# Shaping a nanobody against the ribonuclease VapC

The surface this nanobody covers on VapC, a ribonuclease from Alphaproteobacteria, is made of the beginning of the target chain and the loops and helices gathered around it. It offers nonpolar side chains, exposed backbone and some charge.

Target sequence: MILLDTDAVSNESKRVPDPNAAAWLASQVDGTLFLSVVTIDEIEYGIAKISKSGKEVAAQKLCAWRDGLVHRFSSRILPVTIEVSKRCGRLRAELGHGGYDILIAATAIEHGLVVATRNMKHFGPTGVSLVNPWT

Starting nanobody: QVQLQESGGGLVQAGGSLRLSCTYSGQIYENSAMGWFRQAPGKERETVATIMKKKKGTQYADAVKGRFTISRDNAKDTVYLEMNSLKPEDTAVYYCASNPPGRTTAGTFNWGQGTQVTVSS

This is the structural model for those sequences.
């Protein structure tokens, strides 16, 4: 069971998706993929920035994609719980820095998931199990 | 390496019940999410149910909701699938799987060998 980071799931929304990551995602058994609610935050931020730059047609296409993503994953979009927050706080203290990657790692560790990411250096020090779909 | 062994499959009439068991040996299991999967002849393998570590959450395929229950007993190193109100459409080879434990750069599931479930009308 695999928690996709934002780059892994957003690859399908790009004008030119990476073919290795796309093939990897297509080969997964559908019910085994999970998202963090943090990824929804990052996607919405990206859409809002595109809209504020005046690119409304592009923003509308991404909204449609985001709505489909939320429908597809449904209850497989994991919240940031108290237990995830506690783990995230400990990891940030140990690593001396923080970010959404640490929340994603904490979510995966609390649930026993593997993180799919190309950002191996960011996730490695957290001790979370990793896979890189781009390789 | 985690080894997984499914058991409890067999032939049952429609409306009947079975309980599948998946036992493992080797590495610490309770720190990994687990799942039950099935593959009918000529179809792709599909997710039936998943369970997170520490029993913190279950997911079910729509086709089995309300009929199947996934559970885990970490003291016995076992994951169960209780199957009730079985239908001919539930006929498949059932597999359990886990993620590899610890830090790894290869994201492959640890699969069992499978157990056949056959539901006759």

The complexes discussed here are computer models, and every binding outcome is a prediction drawn from them rather than a measurement. Residues are numbered sequentially along each chain, without an antibody numbering scheme.

The starting binder meets the target with its framework and all three variable loops, CDR1, CDR2 and CDR3. Each candidate is built from, and compared with, the best design so far, called the reference.

## 1. K53H/N99M

Q: Is K53H/N99M likely to make the binder stickier toward VapC?

A: No, it is predicted to be far less sticky. In the reference, K53 of CDR2 hydrogen-bonds to the backbone of target I109 and lies against E110, H111 and G112, though near the target's like-charged R87. N99 of CDR3 hydrogen-bonds to the backbone of target M1 and nestles against M1 and V114. The candidate has no reliable modelled position, so its contacts are unknown, and neither mutation can be blamed separately.

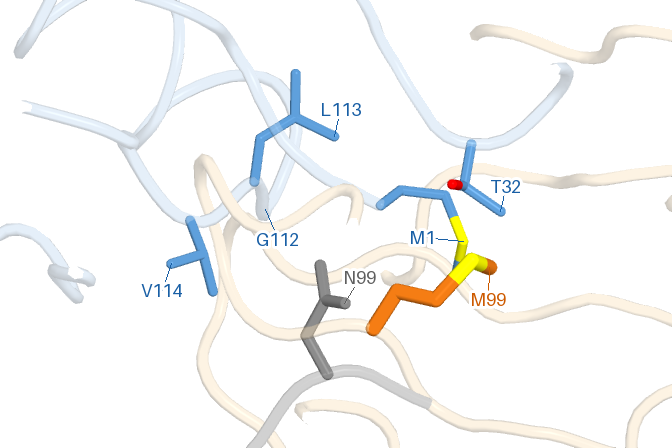
N99M is overlaid on the reference pose near target M1 and V114, with the old side chain gray, the new one orange and the target's residues blue. Dashes in these pictures mark polar contacts in a single prediction; the description keeps to bonds found in a majority of the models.

## 2. A33I/T105N

Q: Does A33I/T105N retain, exceed or fall short of the reference's binding?

A: It falls far short in the prediction. A33 of CDR1 touches target M1 and shares a backbone hydrogen bond with target G112, while T105 of CDR3 rests on target M120. Isoleucine might crowd that close backbone approach, but the candidate yields no trustworthy complex in which to check.

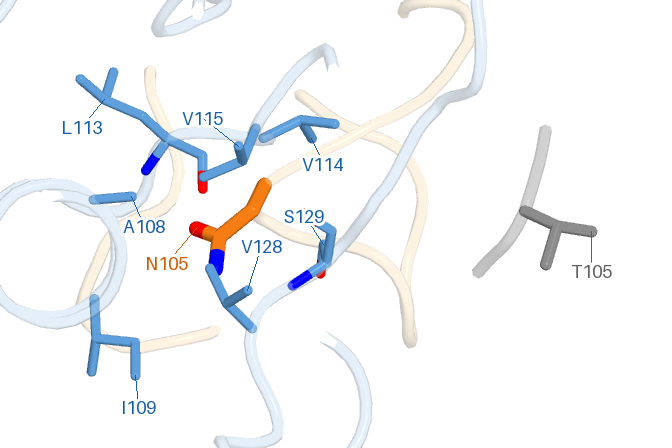
T105N is overlaid on the reference pose near target I109, V115 and V128.

## 3. N99F

Q: Does N99F leave binding unchanged?

A: No, predicted binding drops sharply, and no convincing arrangement emerges. Phenylalanine replaces a small amide with a bulky ring that cannot hydrogen-bond to the backbone of target M1. Nonpolar neighbours such as target M1 and V114 do not necessarily call for a greasier side chain.

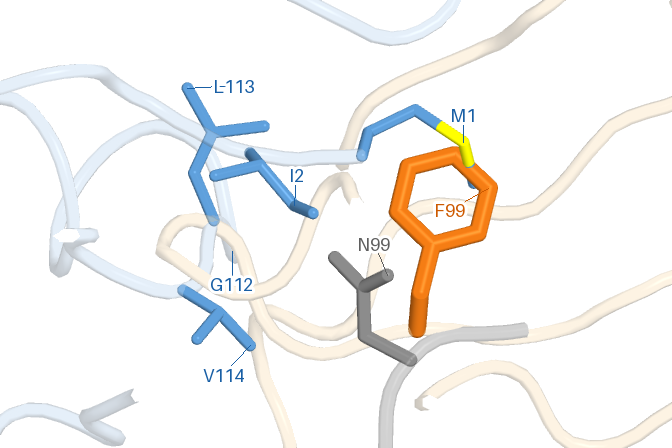
N99F is overlaid on the reference pose beside target M1, I2 and V114.

## 4. N99S/G107D

Q: Is N99S/G107D, within CDR3, likely to make the binder stickier?

A: No, it is expected to be much less sticky, and its placement is uncertain. Serine is polar but may be too short to reach target M1 as asparagine does. Aspartate adds charge and restricts the backbone where binder G107 only grazes target V131. Either mutation could be responsible.

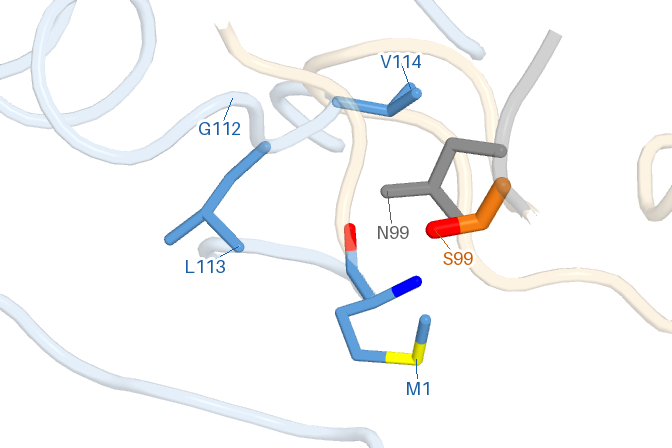
N99S is overlaid on the reference pose beside target M1, G112 and V114.

## 5. S32Y/M52F

Q: Does S32Y/M52F match the reference's binding, exceed it or fall short?

A: It is predicted to exceed it, and becomes the reference. In CDR1, S32 hardly reaches target G112, whereas the longer Y32 hydrogen-bonds to target S129. In CDR2, F52 covers the same target residues as methionine, F34, H111 and L113, and its ring plausibly suits this partly aromatic patch.

Elsewhere, binder F37 gains contact with target M1 and binder K56 forms a salt bridge with target E110, while binder Q59 loses packing and a hydrogen bond with target S75. The credit belongs to the two mutations together.

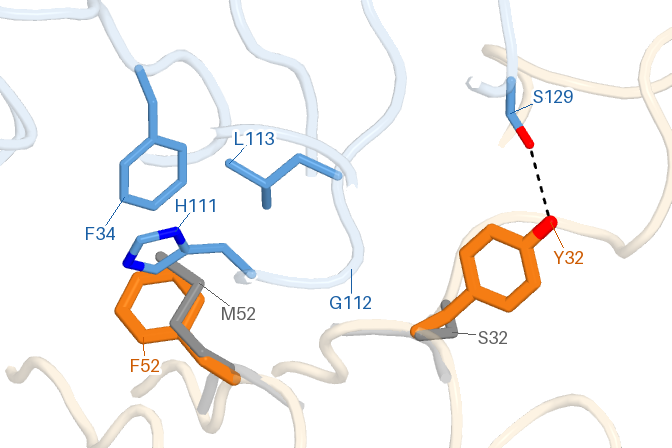
S32Y/M52F is shown with target F34, H111, L113 and S129.

## 6. T105G/A106T

Q: Does T105G/A106T, in CDR3, leave binding unchanged?

A: Yes, predicted binding is about the same, so the reference stays. T105 has no lasting target contact in this reference. In the candidate, G105 and binder R103 form backbone hydrogen bonds with target L130. Binder A106 brushes target V131, and T106 only brushes V131 and W24. Extra hydrogen bonds in a model need not bring a net gain.

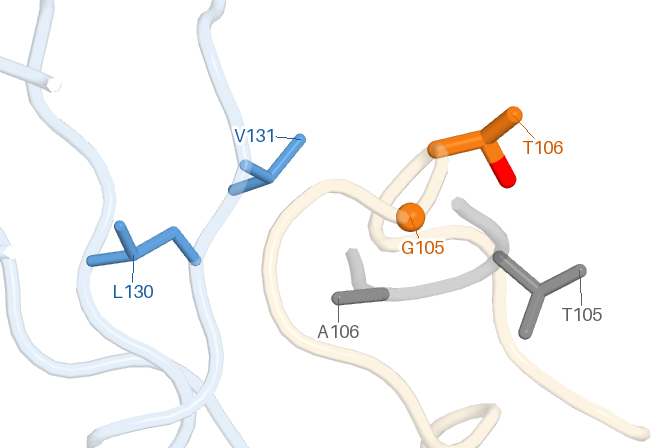
T105G/A106T is shown near target L130 and V131, with the old binder overlaid on the new pose.

## 7. F109W

Q: Is F109W likely to give a stickier binder?

A: No, the prediction is a far less sticky one. Binder F109, in CDR3, sits against target M1 and T32. Tryptophan's larger ring system may not fit there, although without a dependable complex, crowding remains an inference.

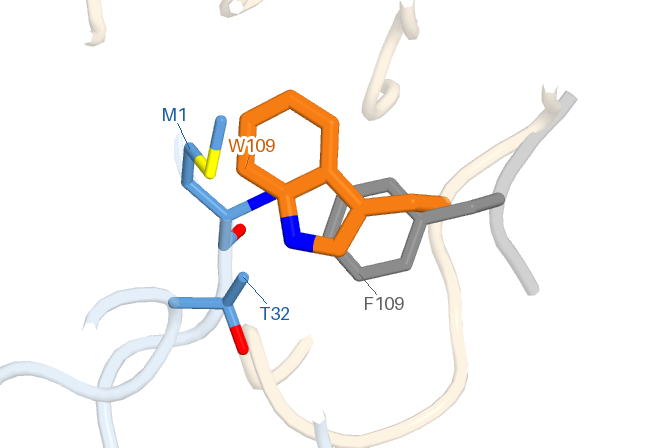
F109W is overlaid on the reference pose beside target M1 and T32.

## 8. T105G/F109V

Q: Does T105G/F109V retain, exceed or fall short of the reference's binding?

A: It exceeds it by a wide predicted margin, and both mutations carry forward. Binder position 105 has no persistent contact before or after. V109 keeps target T32 and meets target I2 in place of M1. In the framework, F37 gains target G31 and W111 gains target T32, while T47 lets go of target D30 and G31, and T50 of target M1.

Compact, nonpolar valine may let the framework settle differently. The neutral result for T105G/A106T points toward valine as the cause, but F109V is never tested alone.

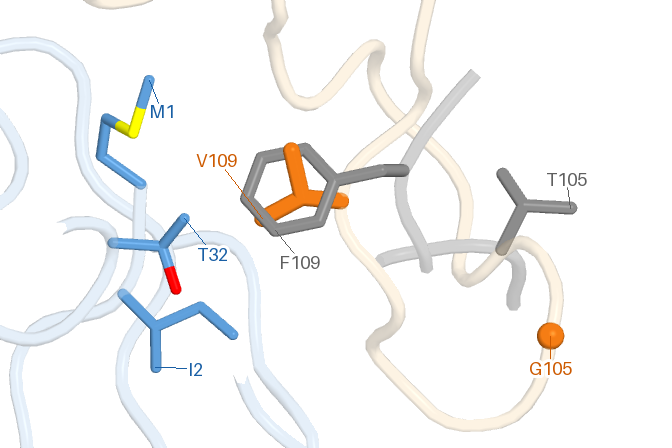
T105G/F109V is shown with target M1, I2 and T32.

## 9. N99V/V109Y

Q: Is binding unchanged by N99V/V109Y?

A: No, computed binding falls steeply, leaving no credible placement. Valine at 99 lacks the amide that suits the backbone of target M1. Tyrosine returns a large ring to where binder V109 meets target I2 and T32. Both could hurt.

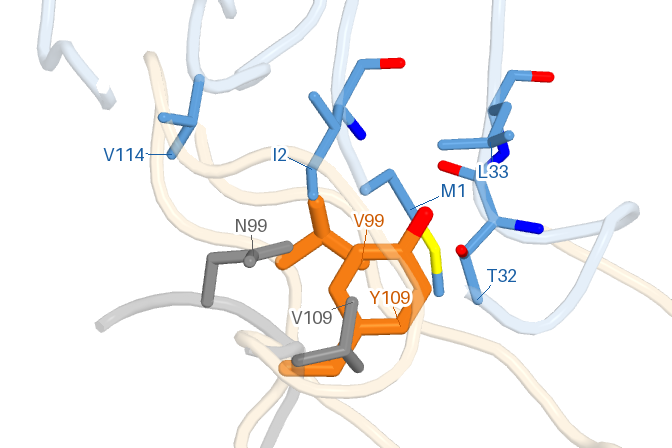
N99V/V109Y is overlaid on the reference pose near target M1, I2, T32 and V114.

## 10. N99I

Q: Is N99I likely to make the binder stickier?

A: No, it is predicted to be much less sticky and cannot be placed with confidence. Isoleucine is fairly close to asparagine in size, but branched and nonpolar. It may leave the backbone of target M1 covered without a hydrogen-bond partner, which is generally costly.

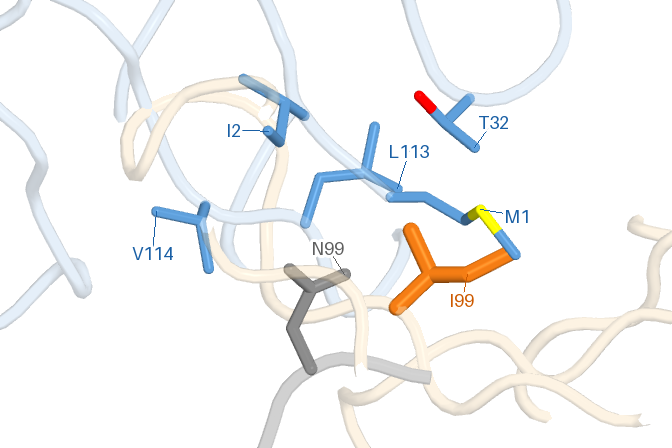
N99I is overlaid on the reference pose beside target M1, I2 and V114.

## 11. N99H

Q: Does N99H keep, surpass or fall short of the reference's binding?

A: It is predicted to fall far short, with no reliable contacts to inspect. Histidine can form hydrogen bonds, so polarity alone seems insufficient. The site by target M1 and V114 probably needs asparagine's particular reach and shape.

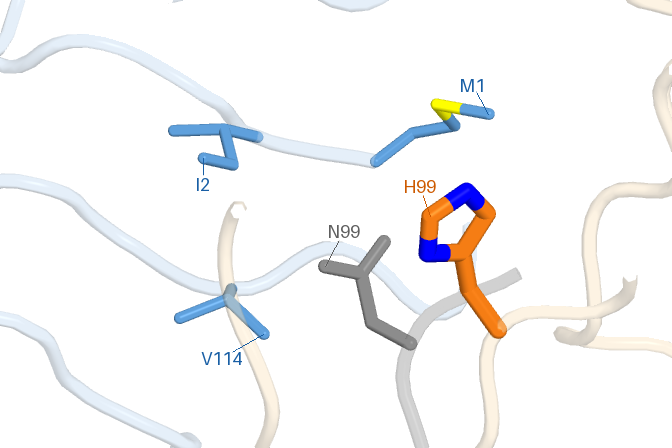
N99H is shown with target M1, I2 and V114.

## 12. K56S

Q: Does K56S, in CDR2, leave binding unchanged?

A: No, predicted binding goes up, and this candidate becomes the reference. K56 lies against target E110 and H111 and forms a salt bridge with E110. Serine gives up that bridge, keeps the H111 contact and hydrogen-bonds to the backbone of E110. A short side chain loses less freedom on binding than a flexible lysine, which may make the exchange worthwhile.

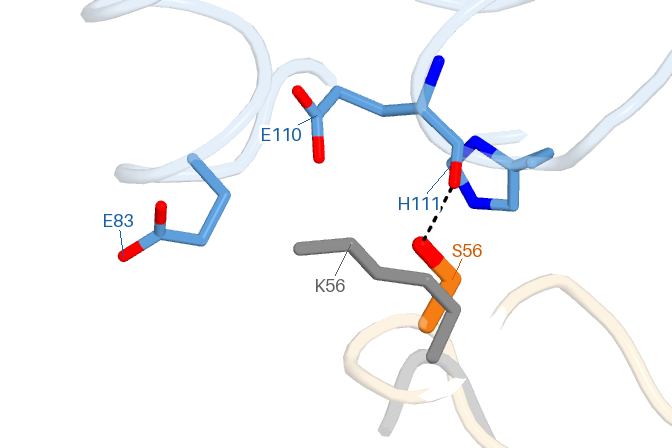
K56S is shown with target E83, E110 and H111.

## 13. N31R/G107S

Q: Is N31R/G107S likely to make the binder stickier?

A: No, stickiness is predicted to stay about the same, and neither mutation is kept. At position 31 of CDR1, asparagine and arginine alike only skim target G112. Binder G107 hydrogen-bonds through its backbone to target W24, whereas S107 just grazes target Q28. That bond appears dispensable here.

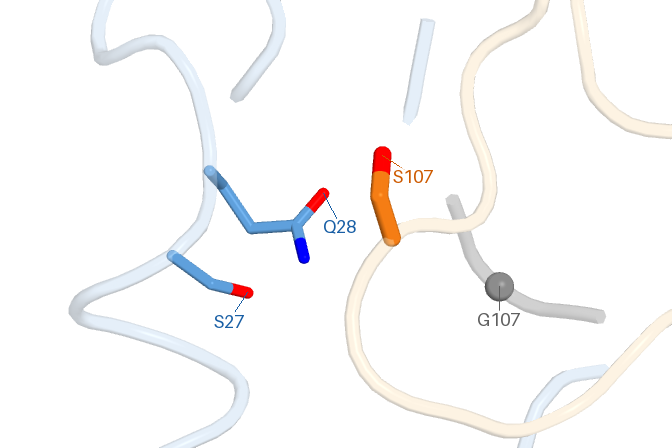
G107S is shown near target S27 and Q28, with the old binder overlaid on the new pose.

## 14. F52S/R103V

Q: Does F52S/R103V retain, exceed or fall short of the reference's binding?

A: Its modelled binding falls far short. Binder F52 spans target F34, H111 and L113, but serine reaches only H111. Binder S56 also loses its hold on target E110 and H111, although binder K54 gains a salt bridge with E110. Position 103 of CDR3 makes no consistent contact as either residue. Lost nonpolar packing is the likelier cause, though the pair does not isolate it.

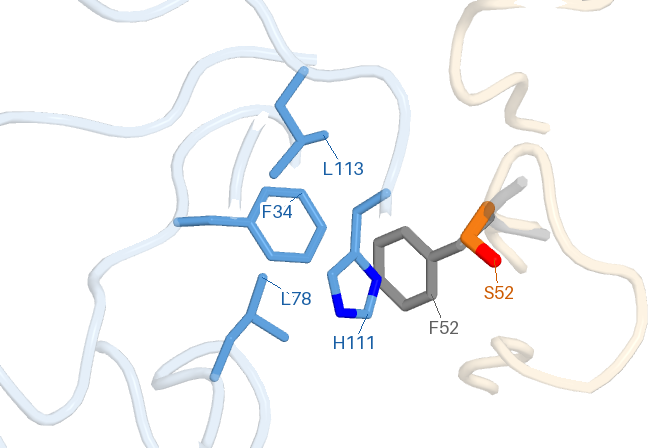
F52S is shown with target F34, L78, H111 and L113.

## 15. A97N/R103D

Q: Does A97N/R103D, in CDR3, leave binding as it is?

A: No, expected binding is much weaker, and no well-defined complex results. A97 scarcely meets target M1, and R103 has no stable partner, so the contacts do not explain the loss. Added bulk at the loop's base or the reversed charge might disturb CDR3.

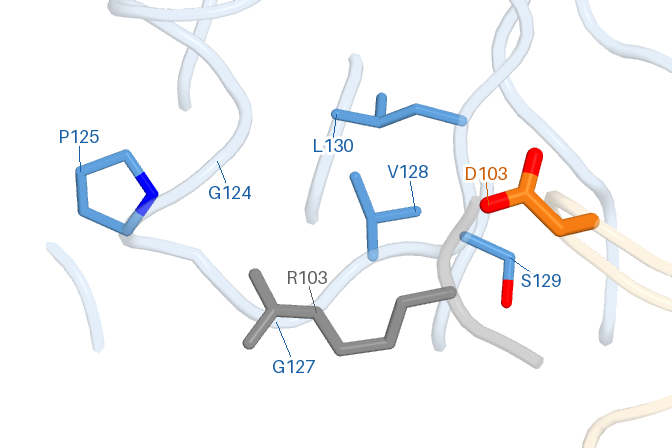
R103D is overlaid on the reference pose near target G124, S129 and L130.

## The resulting design

The best design is candidate 12, carrying S32Y/M52F/K56S/T105G/F109V. It is predicted to bind far better than the starting nanobody, with a confidently modelled interface.

Final sequence: QVQLQESGGGLVQAGGSLRLSCTYSGQIYENYAMGWFRQAPGKERETVATIFKKKSGTQYADAVKGRFTISRDNAKDTVYLEMNSLKPEDTAVYYCASNPPGRTGAGTVNWGQGTQVTVSS

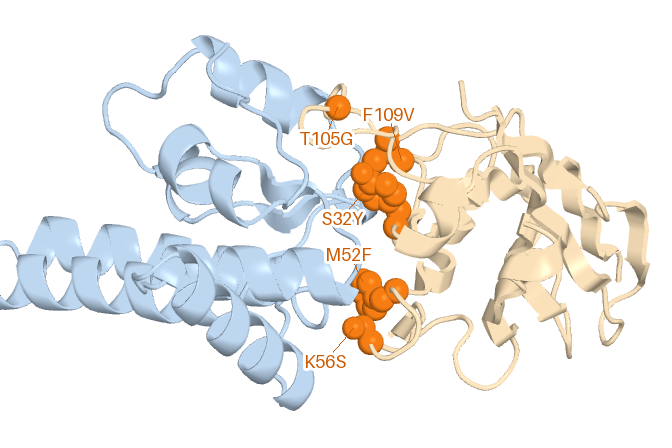
The whole final complex shows the target in pale blue and the binder in pale orange, with side chains that differ from the start as orange spheres.

## What VapC wants from a binder

The predictions favor a close fit around target M1, supplied by binder A33, F37 and N99. Asparagine at 99 looks especially important: phenylalanine, isoleucine and histidine each cause a large predicted loss alone, as does every pair that replaces it. At binder 109, beside target T32, they favor compact valine, tested together with G105, and disfavor tryptophan. Framework F37 and W111 cover target V29 and T32.

Over target F34, H111 and L113, the predictions favor a large nonpolar side chain at binder 52, with phenylalanine doing best alongside a Y32 that reaches target S129. Nearby, binder K53 and S56 hydrogen-bond to the target backbone, and serine at 56 is preferred to a salt-bridging lysine.

They argue against replacing N99, adding bulk at binder 109, and the pairs A33I/T105N, F52S/R103V and A97N/R103D.